# Computational notebook: a minibinder for acyl-coenzyme A thioesterase THEM4

Target, acyl-coenzyme A thioesterase THEM4: MSMHLDFYADLTGTVYAEFITNPYLQGYKGILHGGVTCALLDSAMTHCLFNLQIEGVTGEMNIKFIKPVPINSKIILKAALEKKYDPLYIIKSELYIEEILYASASAKFMRT

Starting binder, a 65-residue minibinder and the first incumbent: MVRLTERQRELIRRQIFEVLAAVGLADPNAAARRKRSLRIDYDDEYEPGVDEAFAEELFRILYGD

This is the structural model for those sequences.
């Protein structure tokens, strides 16, 4: 139905979303724009924090581009809390296609 | 489903601009091919010249109006 990001959470607080990469979002032909990959991973981690009822600012994010993400593909976004040192939160996120990891991120969030 | 407040939507919208600005300055396709990793520090000043139209359209595609 929707082509938007709709995140859902499991019992551990991990959040997930499905998204189909649109050709409008490509950088190199056939490959998802790298900034879009970063934005998707950031969105996943932010939703993970929101699900934990934590609002804050991202101070640092490190992204790994493992495989070029193709357009017209169904991706799975996943994000979870890795470490909590209140007010510092470390969140990790991952982007999969058919259970194969294509990109990942780790970010530090400061609760405000 | 994780429901967003309007404040949370605006925060995400701002973060998308910041991410694209950081990646655009570093050539987003070069980072994907050459370095395999990229560090983004939020709250750094970003230069005017990020493609704001693309950033707005990306937000609309991901989150709707």
């Amino acid at each position: 139905m929707s082509m938007h990001l709709d995140f859902y959470a499991d019992l551990t607080g991990t959040v997930y979303a499905e998204f189909i990469t649109n050709p409008y979002l490509q950088g190199y032909k056939g490959i998802l724009h790298g900034g879009v990959t970063c934005a998707l991973l950031d969105s996943a981690m932010t939703h993970c924090l929101f699900n934990l009822q934590i609002e804050g600012v991202t101070g640092e994010m490190n992204i790994k581009f493992i495989k070029p993400v193709p357009i017209n593909s169904k991706i799975i976004l996943k994000a979870a809390l890795e470490k909590k040192y209140d007010p510092l939160y470390i969140i990790k996120s991952e982007l999969y296609i058919e259970e194969i990891l294509y990109a990942s991120a780790s970010a530090k969030f400061m609760r405000t | 489903m994780v429901r967003l407040t309007e404040r949370q939507r605006e925060l995400i919208r701002r973060q998308i601009f910041e991410v694209l600005a950081a990646v655009g300055l570093a050539d987003p396709n070069a980072a994907a091919r050459r370095k395999r990793s990229l560090r983004i520090d939020y709250d750094d000043e970003y230069e005017p010249g990020v493609d704001e139209a693309f950033a707005e359209e990306l937000f609309r595609i991901l989150y709707g109006d």

Every structure and every outcome below was computed by a prediction model; none of it was measured in a laboratory.

## The binder's ends and helix 2

The first variant carried four substitutions in the binder: Met1 to Phe, Asn29 to Gln, Arg36 to Met and Leu62 to Ser. It came out far behind in the prediction, and the incumbent stayed. In the incumbent, Leu62 on helix 2 packed against the target's Leu5, Phe19 and Leu40 and shared a backbone-to-backbone hydrogen bond with Leu5. Arg36 paired backbone to backbone with the target's Phe65, Met1 lay on Asp6, and Asn29 had no lasting contact. The variant was not placed with confidence, so its own contacts cannot be read. Small, polar serine probably suits Leu62's greasy surroundings poorly, but four changes came together and none can be singled out.

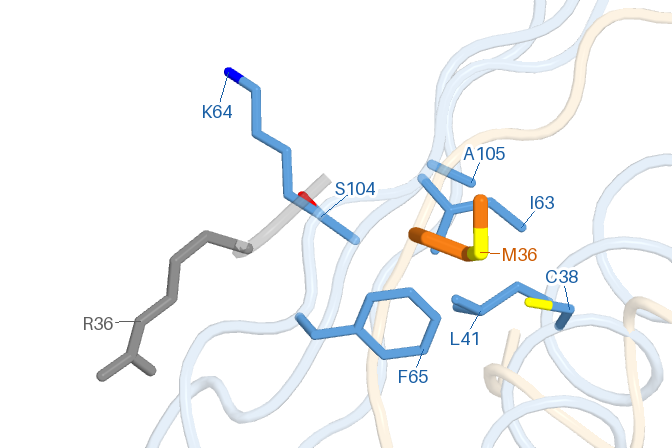
Arg36 to Met, laid onto the earlier design's pose, with the old side chain in gray, the new one in orange and target residues including Ile63, Lys64 and Phe65 in blue. Only one of the repeated predictions is pictured each time, with dashes for its possible hydrogen bonds; only those that persist from model to model count as bonds in the text.

The next variant had one substitution, Leu62 to Asn. Again the prediction put it far behind, and the incumbent was kept. This time the loss belongs to position 62 alone. Leucine had offered a nonpolar side chain to the target's Leu5, Phe19 and Leu40; asparagine is polar, and a likely reason for the drop is that it gives those residues little in return. The model did not settle on a trustworthy placement, so no replacement contacts can be described.

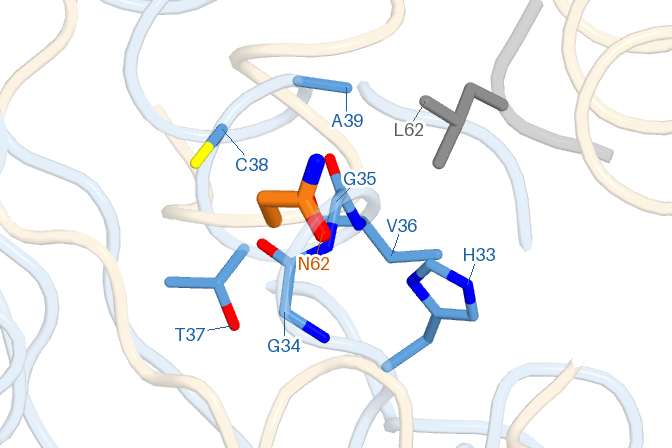
Leu62 to Asn, laid onto the earlier design's pose, with target residues including Val36, Cys38 and Ala39.

## Helix 1 and the pairing strand

Leu20, on the binder's helix 1, was changed to His. The variant came out plainly behind, so the incumbent remained. Leu20 had packed on the target's Gly35, a residue with no side chain of its own to offer. Histidine is more polar than leucine, which may be why it fared worse here, though the uncertain pose leaves its actual surroundings unknown.

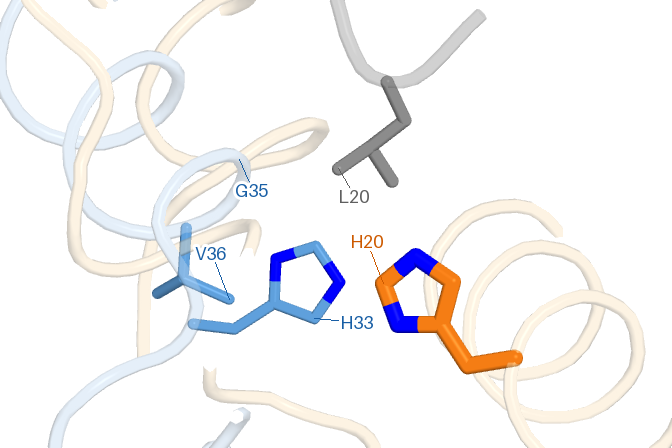
Leu20 to His, laid onto the earlier design's pose, with the target's His33, Gly35 and Val36.

Four substitutions followed in one variant: Ala31 to Glu, Arg36 to Asn, Leu38 to Asn and Leu62 to Glu. It fell far behind in the prediction and was not carried forward. Ala31 had held no steady contact. Arg36 and Leu38 had paired through their backbones with the target's Phe65 and Ile63, while Leu62 sat among Leu5, Phe19 and Leu40. A charged glutamate in that last, nonpolar setting is a plausible burden, but the combination does not isolate it, and the variant's pose was too uncertain to interpret.

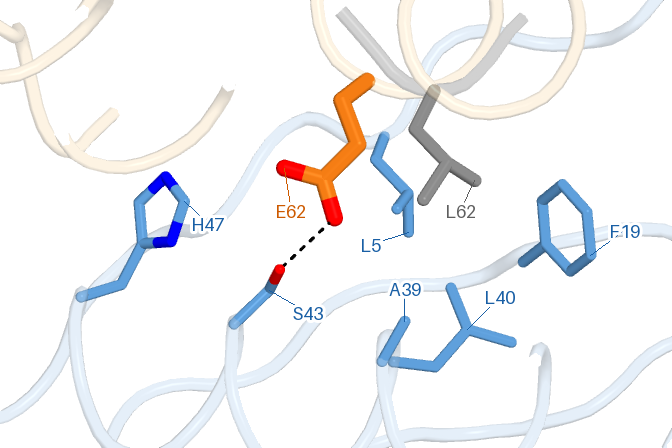
Leu62 to Glu, with target residues including Leu5, Phe19 and Leu40.

Val19, also on helix 1, was replaced in a single substitution, Val19 to Ile. The prediction showed no real difference, and the incumbent was retained. Valine had packed on the target's Cys38 and Asp42; isoleucine kept both and reached Met61 as well. The two side chains are both nonpolar and close in size, which fits the level result. The added contact brought no visible advantage.

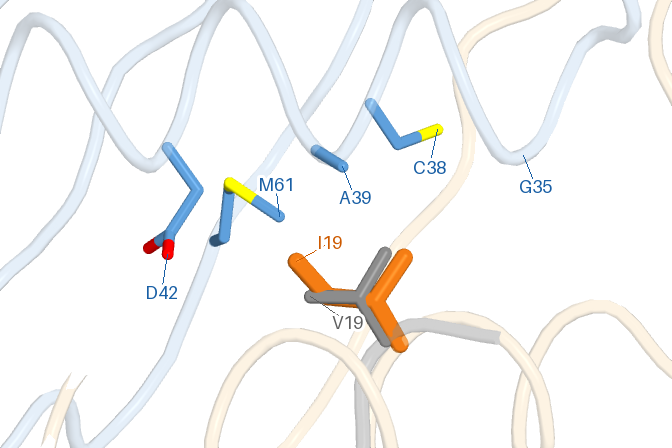
Val19 to Ile, with the target's Cys38, Asp42 and Met61 among the residues drawn.

Position 20 was revisited with Leu20 to Asp. This variant, too, finished plainly behind, leaving the incumbent in place. The leucine's packing on the target's Gly35 was the contact at stake. Aspartate is shorter and charged, so it probably cannot replace that nonpolar packing. As with histidine, no dependable pose was available to show where the new side chain went.

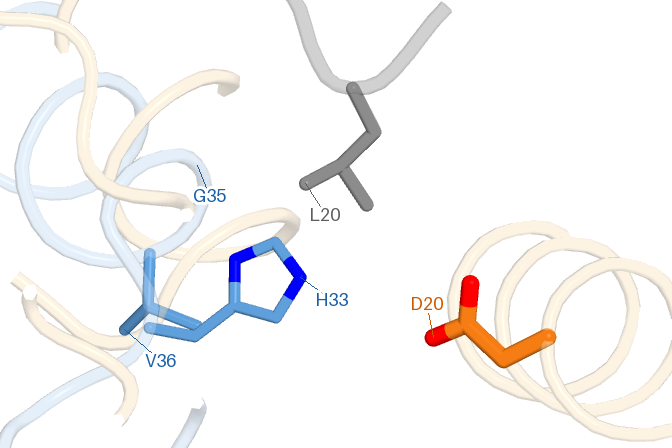
Leu20 to Asp, laid onto the earlier design's pose, with the target's His33, Gly35 and Val36.

## The N-terminal loop and a distant loop

In the loop before helix 1, Leu4 was changed to Phe. The variant came out behind, and the incumbent stood. Leu4 had packed on the target's His47 and Phe50. Phenylalanine is also nonpolar, so lost greasiness is not the obvious explanation; its larger ring may fit less well. That remains tentative, since the predicted placement was not reliable enough to compare contacts.

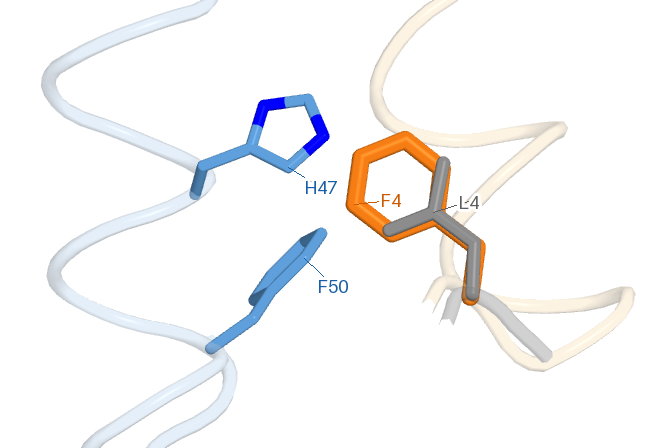
Leu4 to Phe, with the target's His47 and Phe50.

Gly49, in the loop leading toward helix 2, was changed to Leu. The variant came out ahead in the prediction and became the new incumbent. Neither glycine nor leucine held a steady contact with the target. Elsewhere, the binder's Val19 gained packing on the target's Ala39, Leu38 on Thr58, and Asp44 a hydrogen bond to Tyr28, while Arg39 lost its packing on Asn62. These modest shifts do not show how position 49 produced the gain.

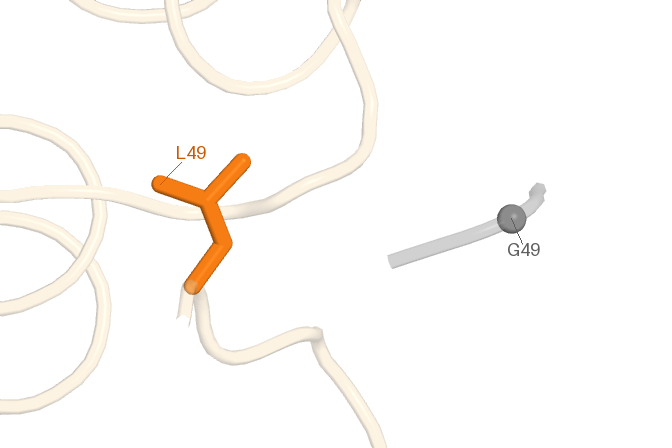
Gly49 to Leu, with the old binder laid onto the new pose and no target residue close enough to be drawn.

## Helix 1 beside the target's Asp42 and Phe50

From this incumbent, a variant combined Leu11 to Ile, Ile12 to Leu, Gln15 to Arg and Ile61 to Met. It moved ahead in the prediction, and all four substitutions were carried forward. Leu12 packed on the target's Thr46, His47 and Phe50, where isoleucine had touched only Phe50. Arg15 exchanged glutamine's hydrogen bonds to Asp42 and Thr46 for a salt bridge with Asp42 and a hydrogen bond to Thr58.

There were costs as well. Ile11 kept Phe50 but lost Glu55; Met61 gained Tyr24 and kept Leu25, yet gave up Phe19 and a backbone hydrogen bond to His4. Val2 also lost its backbone pairing with Phe7. Arginine's positive charge opposite Asp42 is a reasonable contributor to the gain, but the credit cannot be divided among the four.

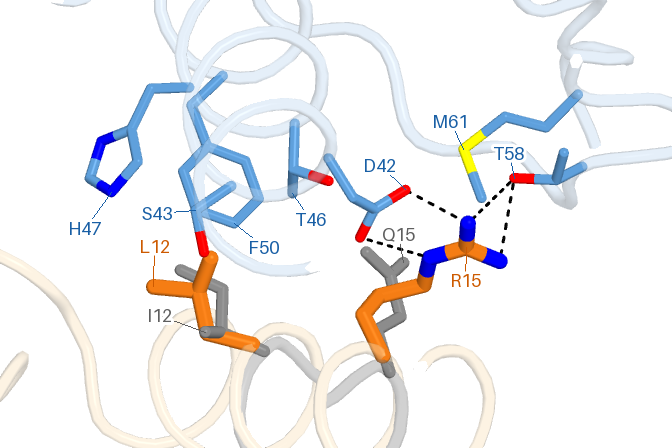
Gln15 to Arg and Ile12 to Leu, with target residues including Asp42, Thr46, Phe50 and Thr58.

The next variant combined Arg15 to Gln, Val19 to Thr, Pro48 to Leu and Met61 to Ile. It came out behind, so the incumbent was unchanged. Gln15 hydrogen-bonded to the target's Thr46 and Thr58 but no longer bridged Asp42. Thr19 kept only Cys38, losing Ala39 and Asp42. Leu48 held no steady contact, whereas Pro48 had packed on Gly27 and made a backbone hydrogen bond to His33.

Ile61 recovered Phe19 and the backbone bond to His4 but lost Tyr24. The whole pose shifted, and Glu47 lost its contacts with Tyr28, His33 and the backbone of Gly34. Small new contacts from Ile11, Asn29 and Ala31 did not offset the decline. Losing the charge pair at Asp42 may have hurt, though the other three changes are equally open to blame.

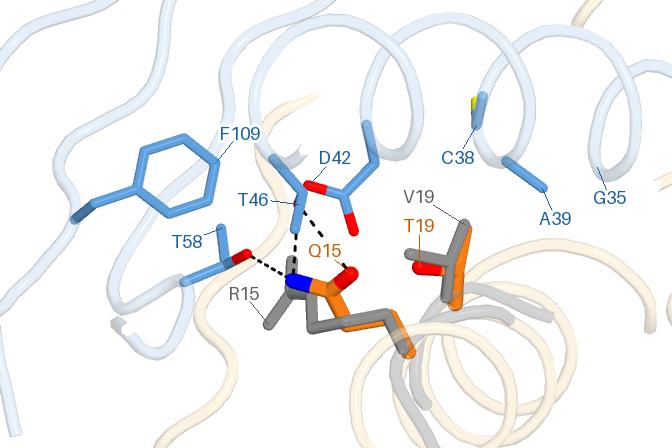
Arg15 to Gln and Val19 to Thr, with target residues including Cys38, Asp42, Thr46 and Thr58.

## Helix 2 again, and the loops around the strands

One variant changed Arg7 to Tyr, Met61 to Asp, Leu62 to Ser and Tyr63 to Asn. It dropped far behind, and none of the four was kept. In the incumbent, Arg7 formed a salt bridge with the target's Glu55, Met61 packed on Tyr24 and Leu25, and Leu62 filled its place by Leu5, Phe19 and Leu40. Tyr63 packed on Leu5 and His47 and hydrogen-bonded to Ser43 and His47. Three of the new side chains put polar or charged groups where larger, mainly nonpolar surfaces had been, a likely handicap. Without a confident pose, the separate effects stay unknown.

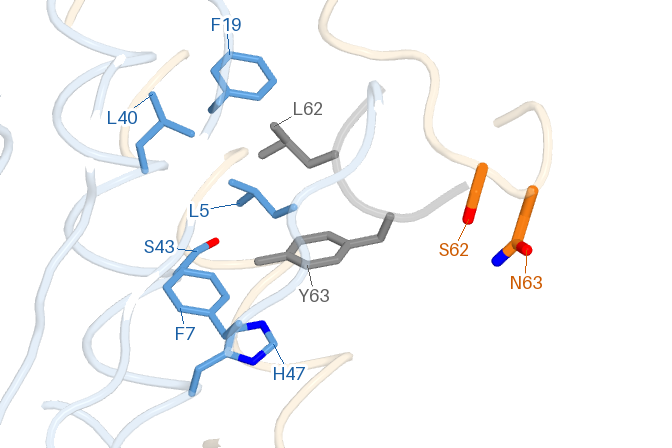
Leu62 to Ser and Tyr63 to Asn, laid onto the earlier design's pose, with target residues including Leu5, Phe19, Ser43 and His47.

Asp41, in the loop after the binder's strand, was changed to Pro. The prediction ranked the variant behind, and the incumbent stayed. Position 41 had no steady target contact before or after, so any effect was indirect. The pose shifted: Arg39 gained a salt bridge with the target's Glu60, but Arg15 lost its hydrogen bond to Thr58 and Glu47 lost Tyr28 and His33. Those losses accompany the poorer result without proving its cause.

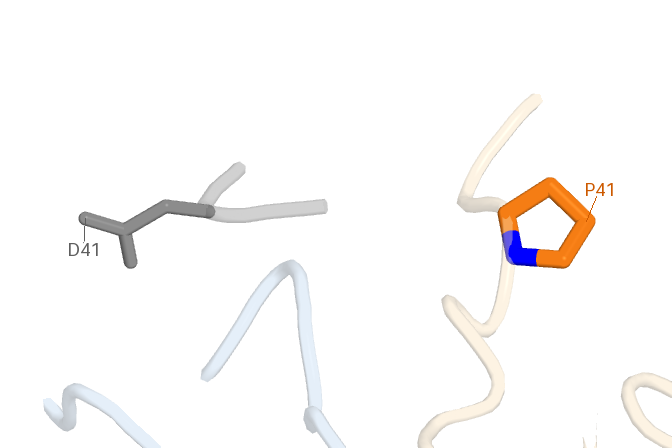
Asp41 to Pro, with the old binder laid onto the new pose and no target residue close enough to be drawn.

Just before the strand, Lys35 was changed to Glu. This variant also came out behind, and lysine was retained. Lys35 had made no steady contact; Glu35 paired backbone to backbone with the target's Phe65, as did the neighboring Arg36. Asn29 and Ala31 picked up Tyr28 and Phe65. In the shifted pose, however, Glu47 lost Tyr28, His33 and its hydrogen bond to the backbone of Gly34. New pairing at one edge evidently did not make up for the change overall, and the contacts alone do not say why.

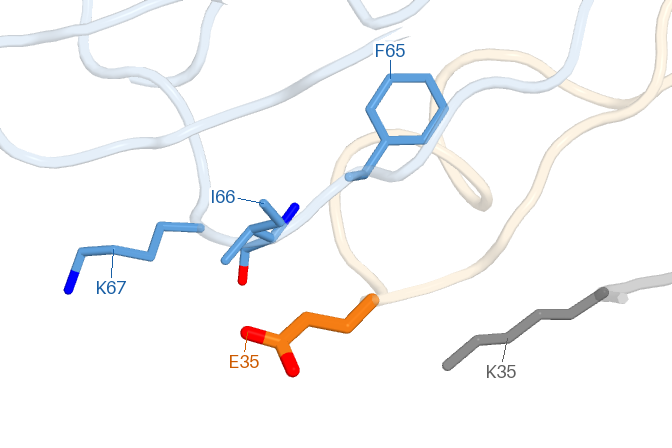
Lys35 to Glu, with the old binder laid onto the new pose and the target's Phe65, Ile66 and Lys67.

## The N-terminal tip

Val2 was changed to Pro. The variant came out ahead and became the incumbent. Valine had made only a marginal contact with the target's Asp6, and proline made no steady contact at all. The visible change was next door, where Met1 now packed on Phe7, Tyr8 and Ala9. Methionine's long nonpolar side chain suits that mostly nonpolar patch, which may account for the gain.

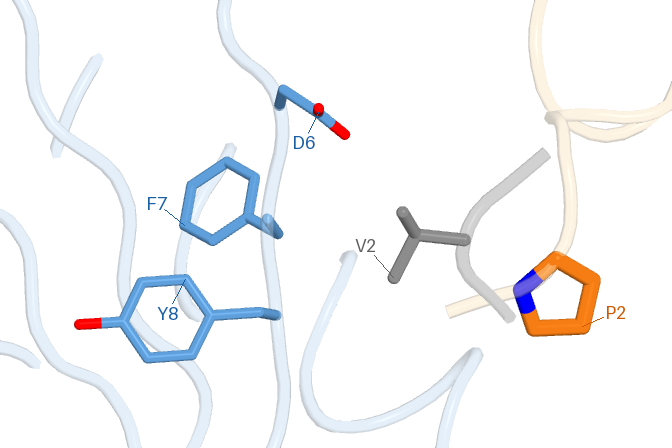
Val2 to Pro, with the target's Asp6, Phe7 and Tyr8.

## Helix 1, positions 12 to 19

A further variant joined Arg15 to Thr, Val19 to Tyr, Arg36 to Leu and Glu57 to Ala. It came out far behind, and the incumbent was kept. Thr15 retained only a faint touch on Asp42 in place of the salt bridge and the hydrogen bond to Thr58. Tyr19 did more than valine had, keeping Cys38, Ala39 and Asp42 while adding Met61 and a hydrogen bond to Asp42. Leu36 gained backbone pairing with Ile63, but Ala57 nearly lost Tyr24.

The pose moved too, with Met1 leaving Tyr8, Ala9 and Val15 for His47 and Phe50, and Val23 reaching Gly34. Losing arginine's charge beside Asp42 is one plausible factor among several; extra contacts at position 19 did not rescue the design.

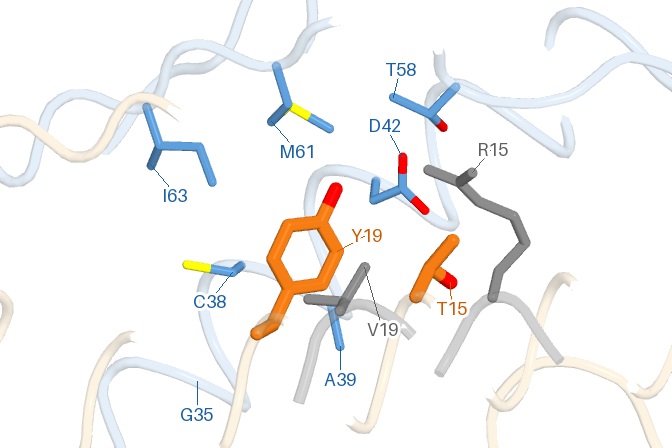
Val19 to Tyr and Arg15 to Thr, with target residues including Cys38, Asp42, Thr58 and Met61.

Position 15 was then tested alone, as Arg15 to Tyr. The variant landed far behind in the prediction, and arginine stayed. Tyr15 packed on the target's Thr46 but lost the salt bridge with Asp42 and the hydrogen bond to Thr58. Tyrosine carries no positive charge to answer Asp42, the likeliest reason visible here. Leu12 gained Ser43, while Glu47 lost Gly27 and Val50 lost His33.

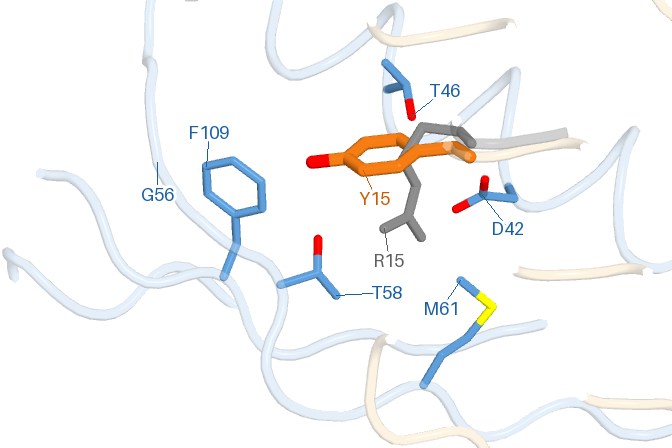
Arg15 to Tyr, with target residues including Asp42, Thr46 and Thr58.

One turn earlier on the same helix, Leu12 was changed to Phe. It, too, came out far behind, and the incumbent held. Phe12 kept leucine's packing on the target's Thr46, His47 and Phe50 and added Ser43, so missing contacts at this position cannot explain the fall. Arg15 gained a hydrogen bond to Thr46 but lost its packing on Asp42. The bulkier ring may crowd this surface, although the contact record does not establish that.

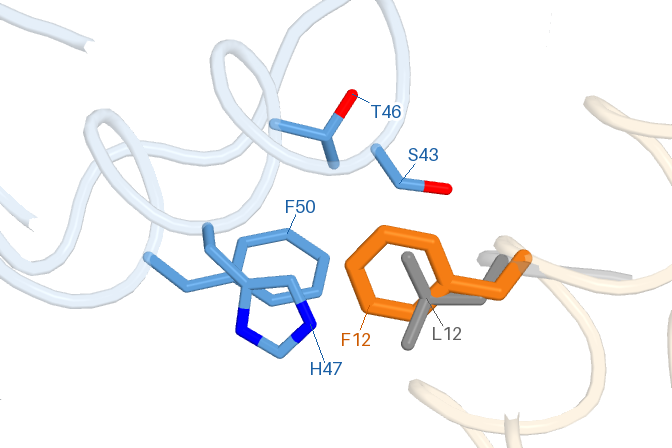
Leu12 to Phe, with the target's Ser43, Thr46, His47 and Phe50.

The overall best was therefore the Val2 to Pro variant. It also carried Leu11 to Ile, Ile12 to Leu, Gln15 to Arg, Gly49 to Leu and Ile61 to Met, and the prediction placed it far ahead of the starting design.

Final binder: MPRLTERQREILRRRIFEVLAAVGLADPNAAARRKRSLRIDYDDEYEPLVDEAFAEELFRMLYGD

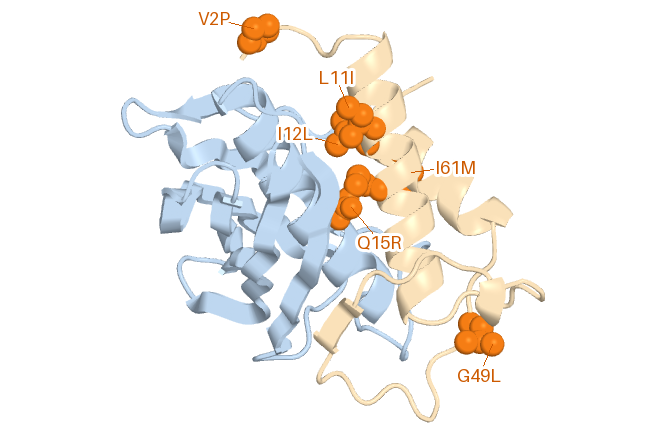
The whole final complex, with the target in pale blue, the binder in pale orange and the side chains that differ from the start as orange spheres.

## What this target wants from a binder

The predictions favor a nonpolar anchor on helix 2. Leucine at position 62 meets the target's Leu5, Phe19 and Leu40, and asparagine alone was enough to cause a large drop. Serine and glutamate appeared only in combinations, which also fell far behind. Nearby, Phe54 and Leu58 pack on Leu25 and Val36, but they were never varied.

On helix 1, the predictions favor leucine at position 12, near Thr46, His47 and Phe50, over the bulkier phenylalanine. They favor arginine at position 15, where it can pair with Asp42: tyrosine alone was far worse, while glutamine and threonine lost ground only alongside other changes. Position 20 is best left as leucine against Gly35, since histidine and aspartate each came out behind. Position 19 tolerates valine or isoleucine equally; threonine and tyrosine were tried only in losing combinations, so their own effects are unsettled.

At the N-terminus, leucine at position 4 was preferred to phenylalanine, and proline at position 2 accompanied better packing by Met1 on Phe7, Tyr8 and Ala9. Methionine at position 61 belongs to the best design, but its separate value is unproven. Arg7's salt bridge with Glu55 is sensible to keep, though it too was never tested alone.

Finally, contact counts are an incomplete guide. Leucine at position 49 helped without touching the target, and proline at 41 and glutamate at 35 hurt while the pose shifted and Glu47 lost contacts. The predictions favor avoiding polar replacements at the leucine anchors, removal of the positive charge facing Asp42, and loop changes that disturb how the whole binder sits.